Substitutions in a nanobody against an HTH gntR-type domain-containing protein

The target was an HTH gntR-type domain-containing protein from Pseudomonadota, or possibly one domain of it: MADRGKRTYSRRSLHGKVAHMLGTRIMSGEYAPGALLPNEETLAGELGVSRTALREAIKVLASKGLIESRPKIGTRVRPQRVWNLLDPDILAWSLATRPVLEFIPKLLELREMVEPGAAALAARNHTPEQAEALTAAFNAMDAAPDLDAWNTADVRFHQAVMTATGNDLIASLGALIDLALSTSFDFTTKHTPAPRHGLPLHKVLLDRVLARDAEGARDAAIALLGDAKATVAQIKL

The starting binder was a nanobody (VHH): QLQLVESGGGLVQAGGSMRLSCAASRNSNIGVMGWHRQAPGKQRELVAKILYGLTDYADSVKGRFTISRDNTKNTVYLQMNSLKVEDTAVYYCAALRYSDEETYWGQGTQVTVSS

Backbone model:
């Protein structure tokens, strides 16, 4: 089982599993915004878990801002407008309940706002170690023997660009983008049977970044995203 | 369940313009909408499709046809300009729901371009 490295709670712990189940139910609308959850005894019974595990899971969801508990009133799902979709667990729960065709265009919009600027910053700011990481990720992509290896190296390359900006906020946003991309791999693989056609575009981006050509790197990232948009546009109708 | 109703076809002179509309039933969670056409003796072919803001066109209509979508009405439009006799066909509205991989079809509307 692949671990993507940005989860804040162990999915293998009992309360982590309960938080995942409840988080998913909130994101799917099974527990609607503004609604009261069943009381602890009822909910623990429905989920087949101890009341202790449920209470710990509720603390997790409350700390993430999804629910609020009040004595004598109960536990209520907070309004959707306050949900932090930039929290990796909340994003993962949301993506698990949404059709991939619903979120891919929105993800592309986010990537278009972020990635060209990140590429330009990476060109200006990368360290020698970050240049090595970029090159290694490209070489892994070039050497990929199958689609799984290609997708892994592609994410690694994207992460290396975001890290090379020298801005940890941008790198953190990049990690969230990578989570969403990973969720869509089955779909994009189905509609991009020859992903190696994108390898020259990745090479241009690598070369612009290593050359410290900020605007060339920006343009290369725009071209890469244009290719991703073209792939999505090939959805068979 | 999901119903697609086309309108706007008819007869037009070459060089003219025409707009097709296709309305989908309410609350259908439609992802991709678009148009196919079938000319006499030919196979049905994609004309244009739209997903959110992403569009795709057949090469034969690029620059002449424009697809657009009104999500509040679940309606897709095909603006056809600089029409040619070769555009004569039955035009079918098509839709793919977010959760399905099955395409839903309208009944078709005839477009005839006279010289």
């Amino acid at each position: 089982m692949a671990d993507r490295g940005k989860r804040t709670y162990s999915r293998r712990s009992l309360h982590g599993k309960v938080a995942h189940m409840l988080g998913t139910r909130i994101m799917s609308g099974e527990y609607a915004p503004g609604a009261l959850l069943p009381n602890e005894e009822t909910l623990a019974g429905e989920l087949g878990v101890s009341r202790t595990a449920l209470r710990e899971a509720i603390k997790v969801l409350a700390s993430k801002g999804l629910i609020e508990s009040r004595p004598k009133i109960g536990t209520r799902v907070r309004p959707q407008r306050v949900w932090n979709l930039l929290d990796p667990d909340i994003l993962a729960w949301s993506l698990a309940t949404r059709p991939v065709l619903e979120f891919i265009p929105k993800l592309l919009e986010l990537r278009e706002m972020v990635e060209p600027g990140a590429a330009a910053l990476a060109a200006r700011n990368h360290t020698p170690e970050q240049a090595e990481a970029l090159t290694a990720a490209f070489n892994a992509m070039d050497a990929a023997p199958d689609l799984d290896a290609w997708n892994t190296a592609d994410v690694r390359f994207h992460q290396a660009v975001m890290t090379a900006t020298g801005n940890d906020l941008i790198a953190s946003l990049g990690a969230l983008i990578d989570l969403a991309l990973s969720t869509s791999f089955d779909f994009t693989t189905k509609h991009t049977p020859a992903p190696r056609h994108g390898l020259p575009l990745h090479k241009v981006l690598l070369d612009r970044v290593l050359a410290r050509d900020a605007e060339g790197a920006r343009d290369a990232a725009i071209a890469l995203l244009g290719d991703a948009k073209a792939t999505v546009a090939q959805i068979k109708l | 369940q999901l119903q697609l109703v086309e309108s706007g076809g008819g007869l037009v002179q070459a060089g003219g313009s025409m707009r097709l509309s296709c309305a989908a039933s309410r609350n259908s969670n439609i992802g991709v909408m678009g148009w196919h056409r079938q000319a006499p003796g030919k196979q049905r072919e994609l004309v244009a499709k739209i997903l959110y803001g992403l569009t795709d066109y057949a090469d034969s209509v690029k620059g002449r046809f424009t697809i657009s979508r009104d999500n509040t009405k679940n309606t897709v439009y095909l603006q056809m300009n600089s029409l040619k006799v070769e555009d004569t066909a039955v035009y079918y509205c098509a839709a793919l729901r977010y959760s399905d991989e099955e395409t839903y079809w309208g009944q078709g509307t005839q477009v005839t371009v006279s010289s």

The site comprised target residues between Pro99 and Glu109, Phe187, and residues between Lys229 and the terminal Leu237, spread over helices and loops. Numbering is sequential along each chain and follows no antibody scheme. Every structure and every verdict on binding here came from computation, with no measurement behind it.

Trial 1 made p.Lys49Leu in CDR2 of the starting design, which was the first template (the best design so far). That template could not be placed reliably on the target, so its contacts were unknown. Computed binding went down. The variant's placement was also uncertain, leaving no structural explanation.

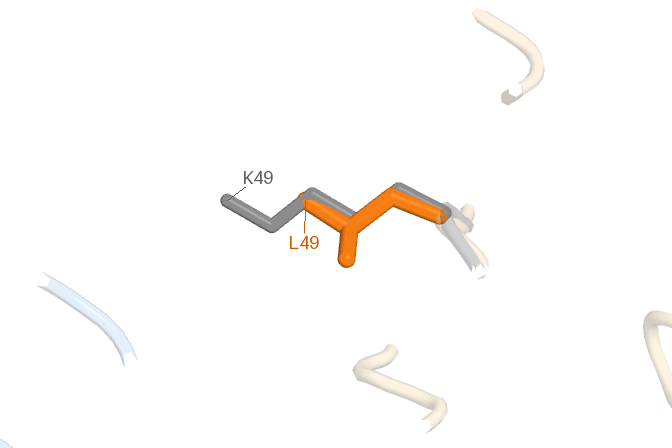
Close-up of p.Lys49Leu, with the old binder laid onto the new pose, the old side chain gray and the new one orange; target residues, blue elsewhere, are too distant to appear. Throughout, dashed lines are the polar contacts of just the one model drawn; a bond that most other predictions lack is treated as absent in the text.

Trial 2 replaced two tyrosines, in CDR2 and CDR3, through p.Tyr52Asp + p.Tyr98Phe. The pair was predicted to impair binding. One substitution traded a ring for a charge and the other removed a hydroxyl, but without a dependable pose neither could be linked to a lost contact.

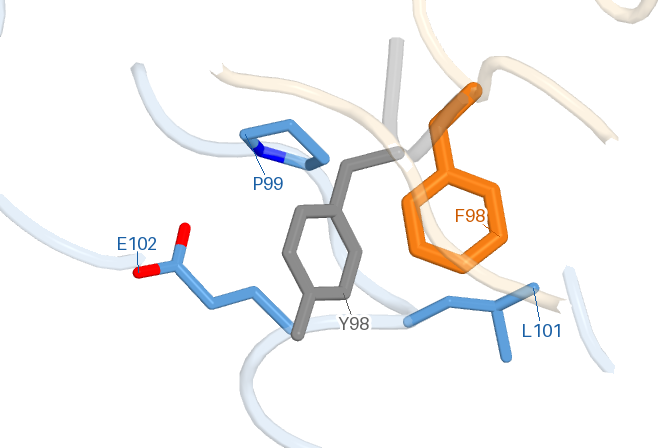
The p.Tyr98Phe substitution beside target Pro99, Leu101 and Glu102.

Trial 3, p.Ala95Tyr + p.Leu96Ile, enlarged one CDR3 side chain and moved the branch point of the next. Predicted affinity fell, and the complex remained too uncertain to show why.

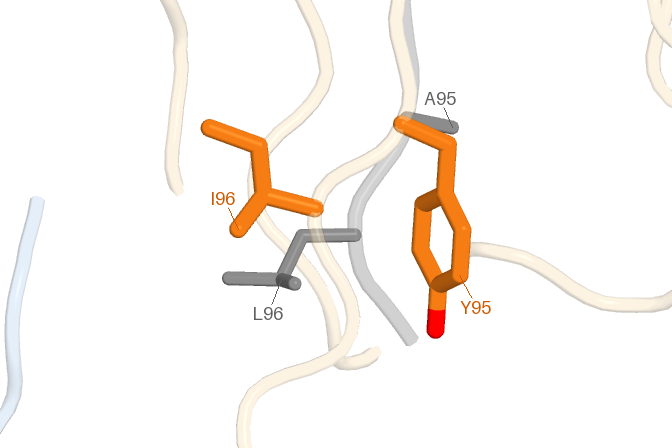
View of p.Ala95Tyr + p.Leu96Ile, with the old binder superimposed on the new pose and no target residue in range.

Trial 4 combined an added methyl group in CDR1 with a ring-to-amide exchange in CDR3, p.Gly34Ala + p.Tyr98Gln. The predicted effect was negative, again with no trustworthy contacts to interpret.

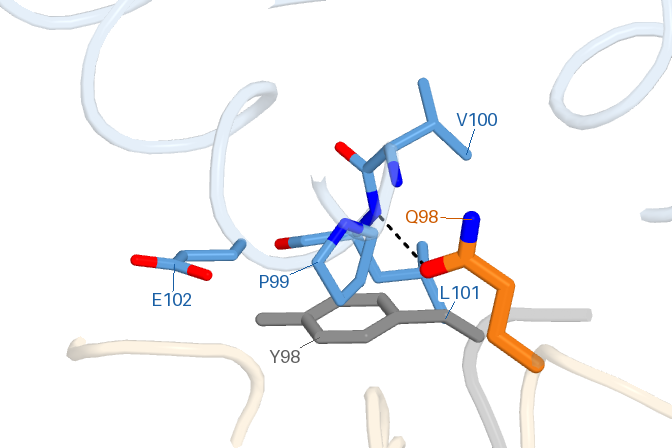
The p.Tyr98Gln substitution near target Pro99 to Glu102, with the old binder laid onto the new pose.

Trial 5 added hydrophobic bulk to CDR1 and CDR3 with p.Val32Leu + p.Ala94Trp. This was predicted to weaken binding. The pose stayed unresolved, and the starting design remained the template.

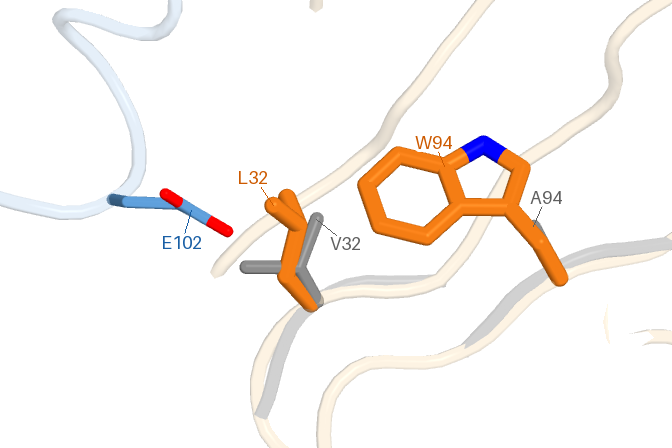
View of p.Val32Leu + p.Ala94Trp with target Glu102, the old binder superimposed on the new pose.

Trial 6 introduced p.Leu51Trp, replacing a CDR2 leucine whose contacts were unknown. Computed binding went up, and the variant became the template. The nanobody now had a well-defined pose, in which Trp51 lay against target Leu101, Ile104, Pro105, Phe187, Val232 and Ile235 and hydrogen-bonded to the backbone of Leu101. The broad indole probably anchored the complex by bridging all three parts of the site while offering an NH donor that a leucine side chain lacks.

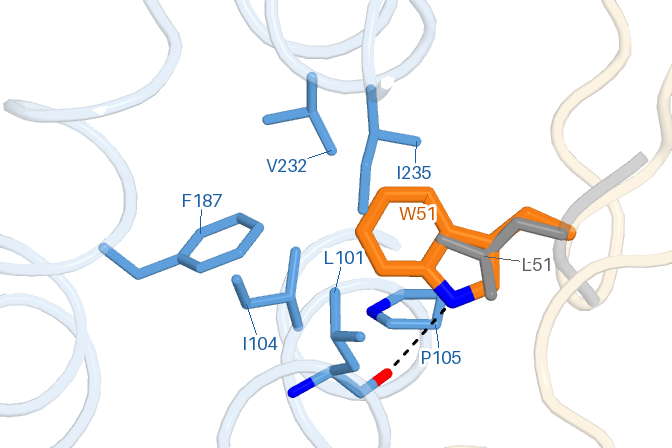
The p.Leu51Trp substitution among target Leu101, Ile104, Pro105, Phe187, Val232 and Ile235.

Trial 7 made p.Leu54Ile + p.Tyr98Ala. In CDR2, Leu54 had rested on target Lys229, while Tyr98 in CDR3 had touched target Pro99, Leu101 and Glu102. Predicted affinity rose, and both substitutions were kept. Ile54 retained Lys229 and added target Pro105 and Ala233; Ala98 still met Pro99 and Leu101. Isoleucine's shape may have fitted better between the helices, and the tyrosine ring appeared dispensable, although the two effects were not separated.

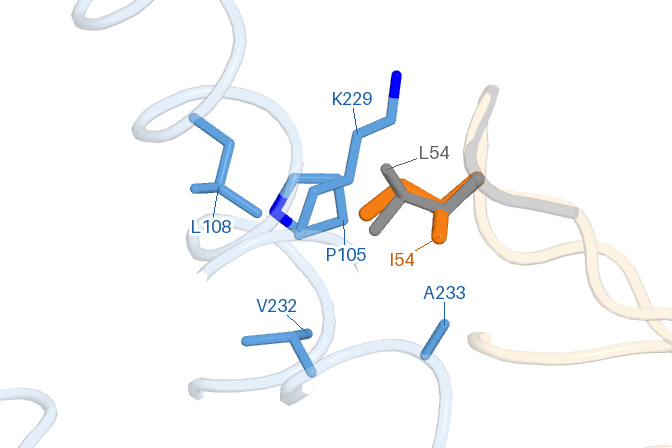
The p.Leu54Ile substitution with target Pro105, Leu108, Lys229, Val232 and Ala233.

Trial 8 altered CDR1 through p.Asn29Arg + p.Gly31Ala. Asn29 had lain against target Glu102, and Gly31 had no lasting contact. The pair was predicted to improve binding and entered the template. Arg29 formed a salt bridge with Glu102, and Ala31 reached target Leu101. In CDR3, Ala98 shifted from Leu101 to Glu102, while the binder's Glu101 came against target Leu101. Either the charge pairing or the extra cover over the leucine could have accounted for the gain.

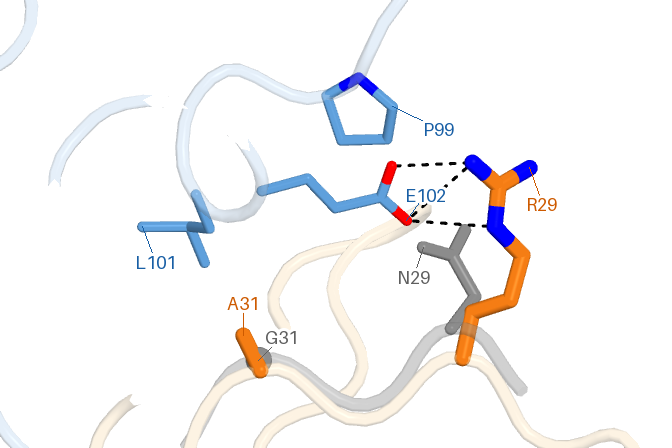
View of p.Asn29Arg + p.Gly31Ala with target Pro99, Leu101 and Glu102.

Trial 9 tested p.Val32Ile + p.Ser99Tyr. Val32 in CDR1 had contacted target Ile235 and Leu237, whereas Ser99 in CDR3 had only grazed target Pro99. Computed binding went down, so the template stood. Ile32 kept both partners and Tyr99 settled against Pro99, but binder Tyr52, Leu96 and Glu101 lost their packing with target Glu109, Ile235 and Leu101, respectively. The added bulk may have bought one local contact at the expense of the wider fit.

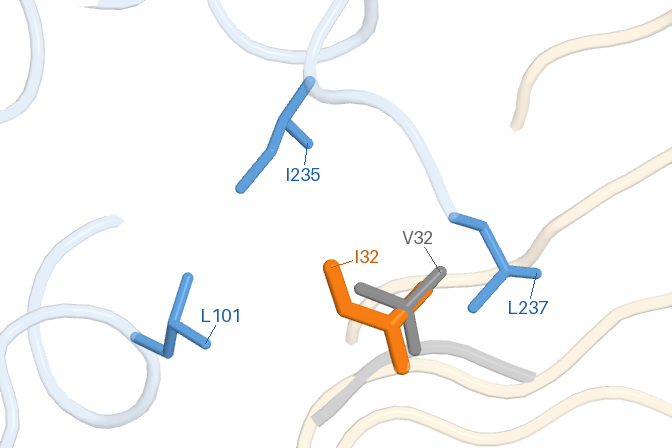
The p.Val32Ile substitution with target Leu101, Ile235 and Leu237.

Trial 10, p.Val32Met + p.Glu101Asp, replaced the same valine beside target Ile235 and Leu237 and shortened the CDR3 glutamate that touched target Leu101. Predicted affinity fell, and neither substitution was retained. Met32 preserved the valine's contacts, but Asp101 scarcely reached Leu101. Binder Trp51 also lost target Phe187, and binder Leu96 lost Ile235. The shorter acid, or a disturbance of the anchor by the longer methionine, might have been responsible.

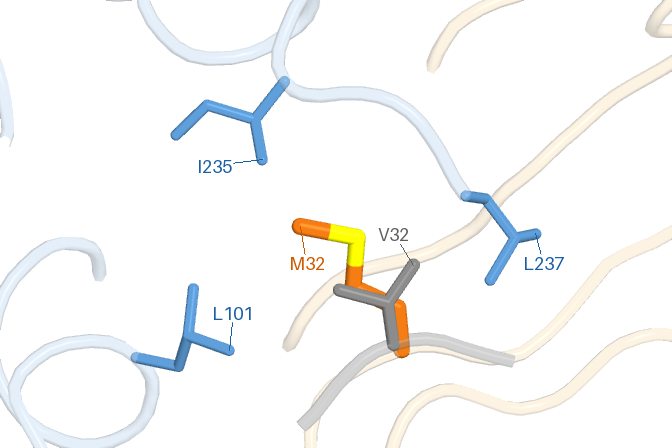
The p.Val32Met substitution with target Leu101, Ile235 and Leu237.

Trial 11 made p.Ala98Gly + p.Ser99Gly in CDR3, where Ala98 had sat against target Pro99 and Glu102 and Ser99 had brushed Pro99. The pair was predicted to weaken binding greatly and was discarded. Both glycines made only glancing contact, and binder Leu96 and Glu101 parted from target Ile235 and Leu101, respectively. Adjacent glycines probably loosened the loop as well as removing packing surface.

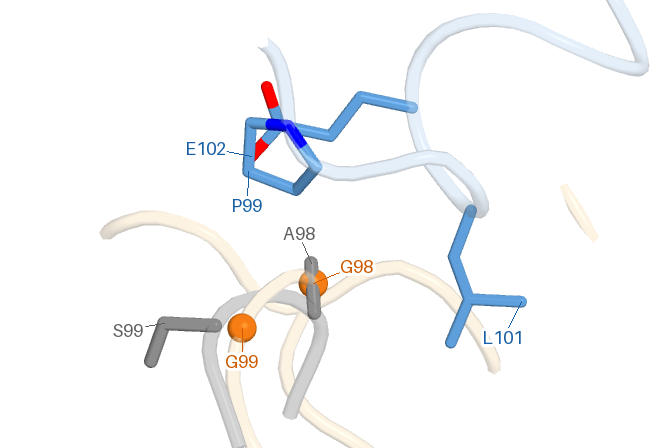
View of p.Ala98Gly + p.Ser99Gly with target Pro99, Leu101 and Glu102.

Trial 12 introduced p.Arg29Asn + p.Ile54Met. Arg29 had paired with target Glu102, and Ile54 had touched target Pro105, Lys229 and Ala233. The predicted effect was negative, leaving the template unchanged. Asn29 offered a hydrogen bond in place of the salt bridge, Met54 exchanged Ala233 for target Leu108 and Val232, and binder Ala98 lost Glu102. The missing charge pair was a plausible cause, although the cost of ordering a flexible methionine could also have contributed.

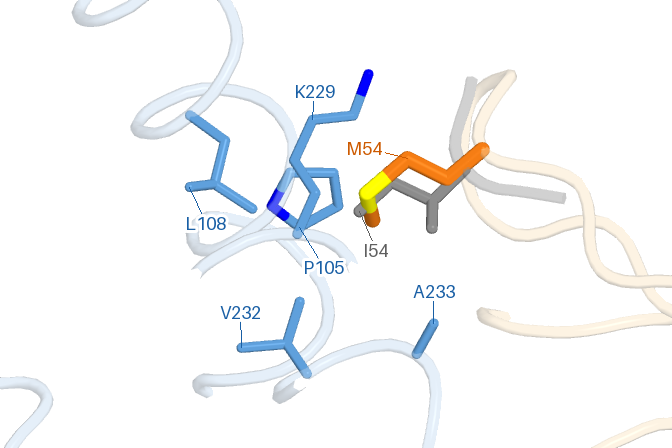
The p.Ile54Met substitution with target Pro105, Leu108, Lys229, Val232 and Ala233.

Trial 13 combined p.Val32Ile + p.Asp56Val. Val32 had met target Ile235 and Leu237, and Asp56 in CDR2 had skimmed target Ala233. Computed binding went up, making this the template. The contacts did not explain the gain: Ile32 kept only Leu237, Val56 remained marginal, and binder Leu96 lost Ile235. Because p.Val32Ile had also appeared in trial 9, the partner substitution seemed to matter. Removing a charge beside a nonpolar surface may have eased the shedding of water.

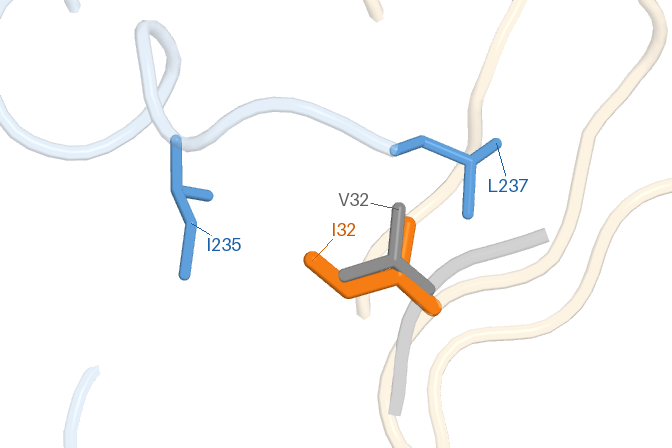
The p.Val32Ile substitution with target Ile235 and Leu237.

Trial 14 made p.Lys49Val + p.Trp51His in CDR2. Lys49 had hydrogen-bonded to the backbone of target Ala233 and Ile235 and leaned on Leu237, while Trp51 had occupied the hydrophobic patch around target Leu101 and Phe187. Predicted affinity fell sharply, and the pair was rejected. The nanobody could no longer be placed reliably. Valine cannot supply lysine's hydrogen bonds, and histidine is smaller and more polar than tryptophan, so either or both may have undone the anchoring.

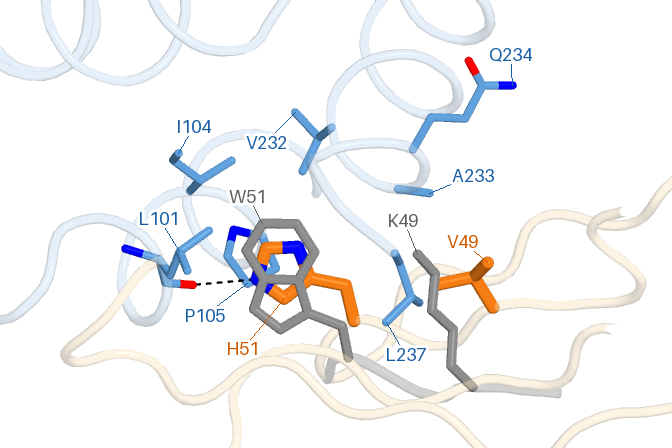
View of p.Lys49Val + p.Trp51His with target Leu101, Ile104, Pro105, Val232, Ala233, Gln234 and Leu237.

The best design overall came from trial 13 and carried p.Asn29Arg + p.Gly31Ala + p.Val32Ile + p.Leu51Trp + p.Leu54Ile + p.Asp56Val + p.Tyr98Ala. Its predicted binding was far better than that of the starting design, and its interface was modelled with confidence.

Its sequence was: QLQLVESGGGLVQAGGSMRLSCAASRNSRIAIMGWHRQAPGKQRELVAKIWYGITVYADSVKGRFTISRDNTKNTVYLQMNSLKVEDTAVYYCAALRASDEETYWGQGTQVTVSS

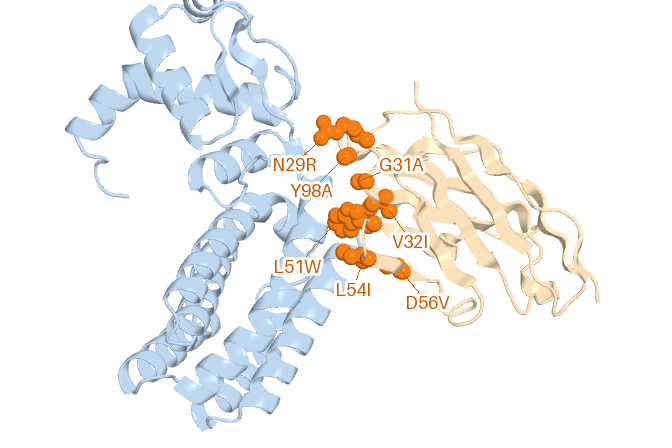
The whole final complex, with the target pale blue, the binder pale orange and side chains that differ from the start as orange spheres.

Against this target, the predictions favored above all tryptophan at binder position 51, the only gain traced to a single substitution, covering the hydrophobic patch and bonding to the target backbone. The favored interface also used Lys49 as a donor to the backbone of target Ala233 and Ile235, and Tyr52 to pack against target Pro105 and Lys106 and hydrogen-bond to Glu109. Binder Ile32, Ala94, Thr103 and framework His36 gathered around target Leu237.

On the less direct evidence of paired substitutions, the predictions favored a positive side chain at binder position 29 opposite target Glu102, alanines at 31 and 98, and branched nonpolar residues at 54 and 56. They disfavored most strongly a glycine pair at 98 and 99 and the joint replacement of Lys49 and Trp51 with smaller residues. Extra bulk at 32 was also disfavored when it came with tyrosine at 99 or a shortened acid at 101.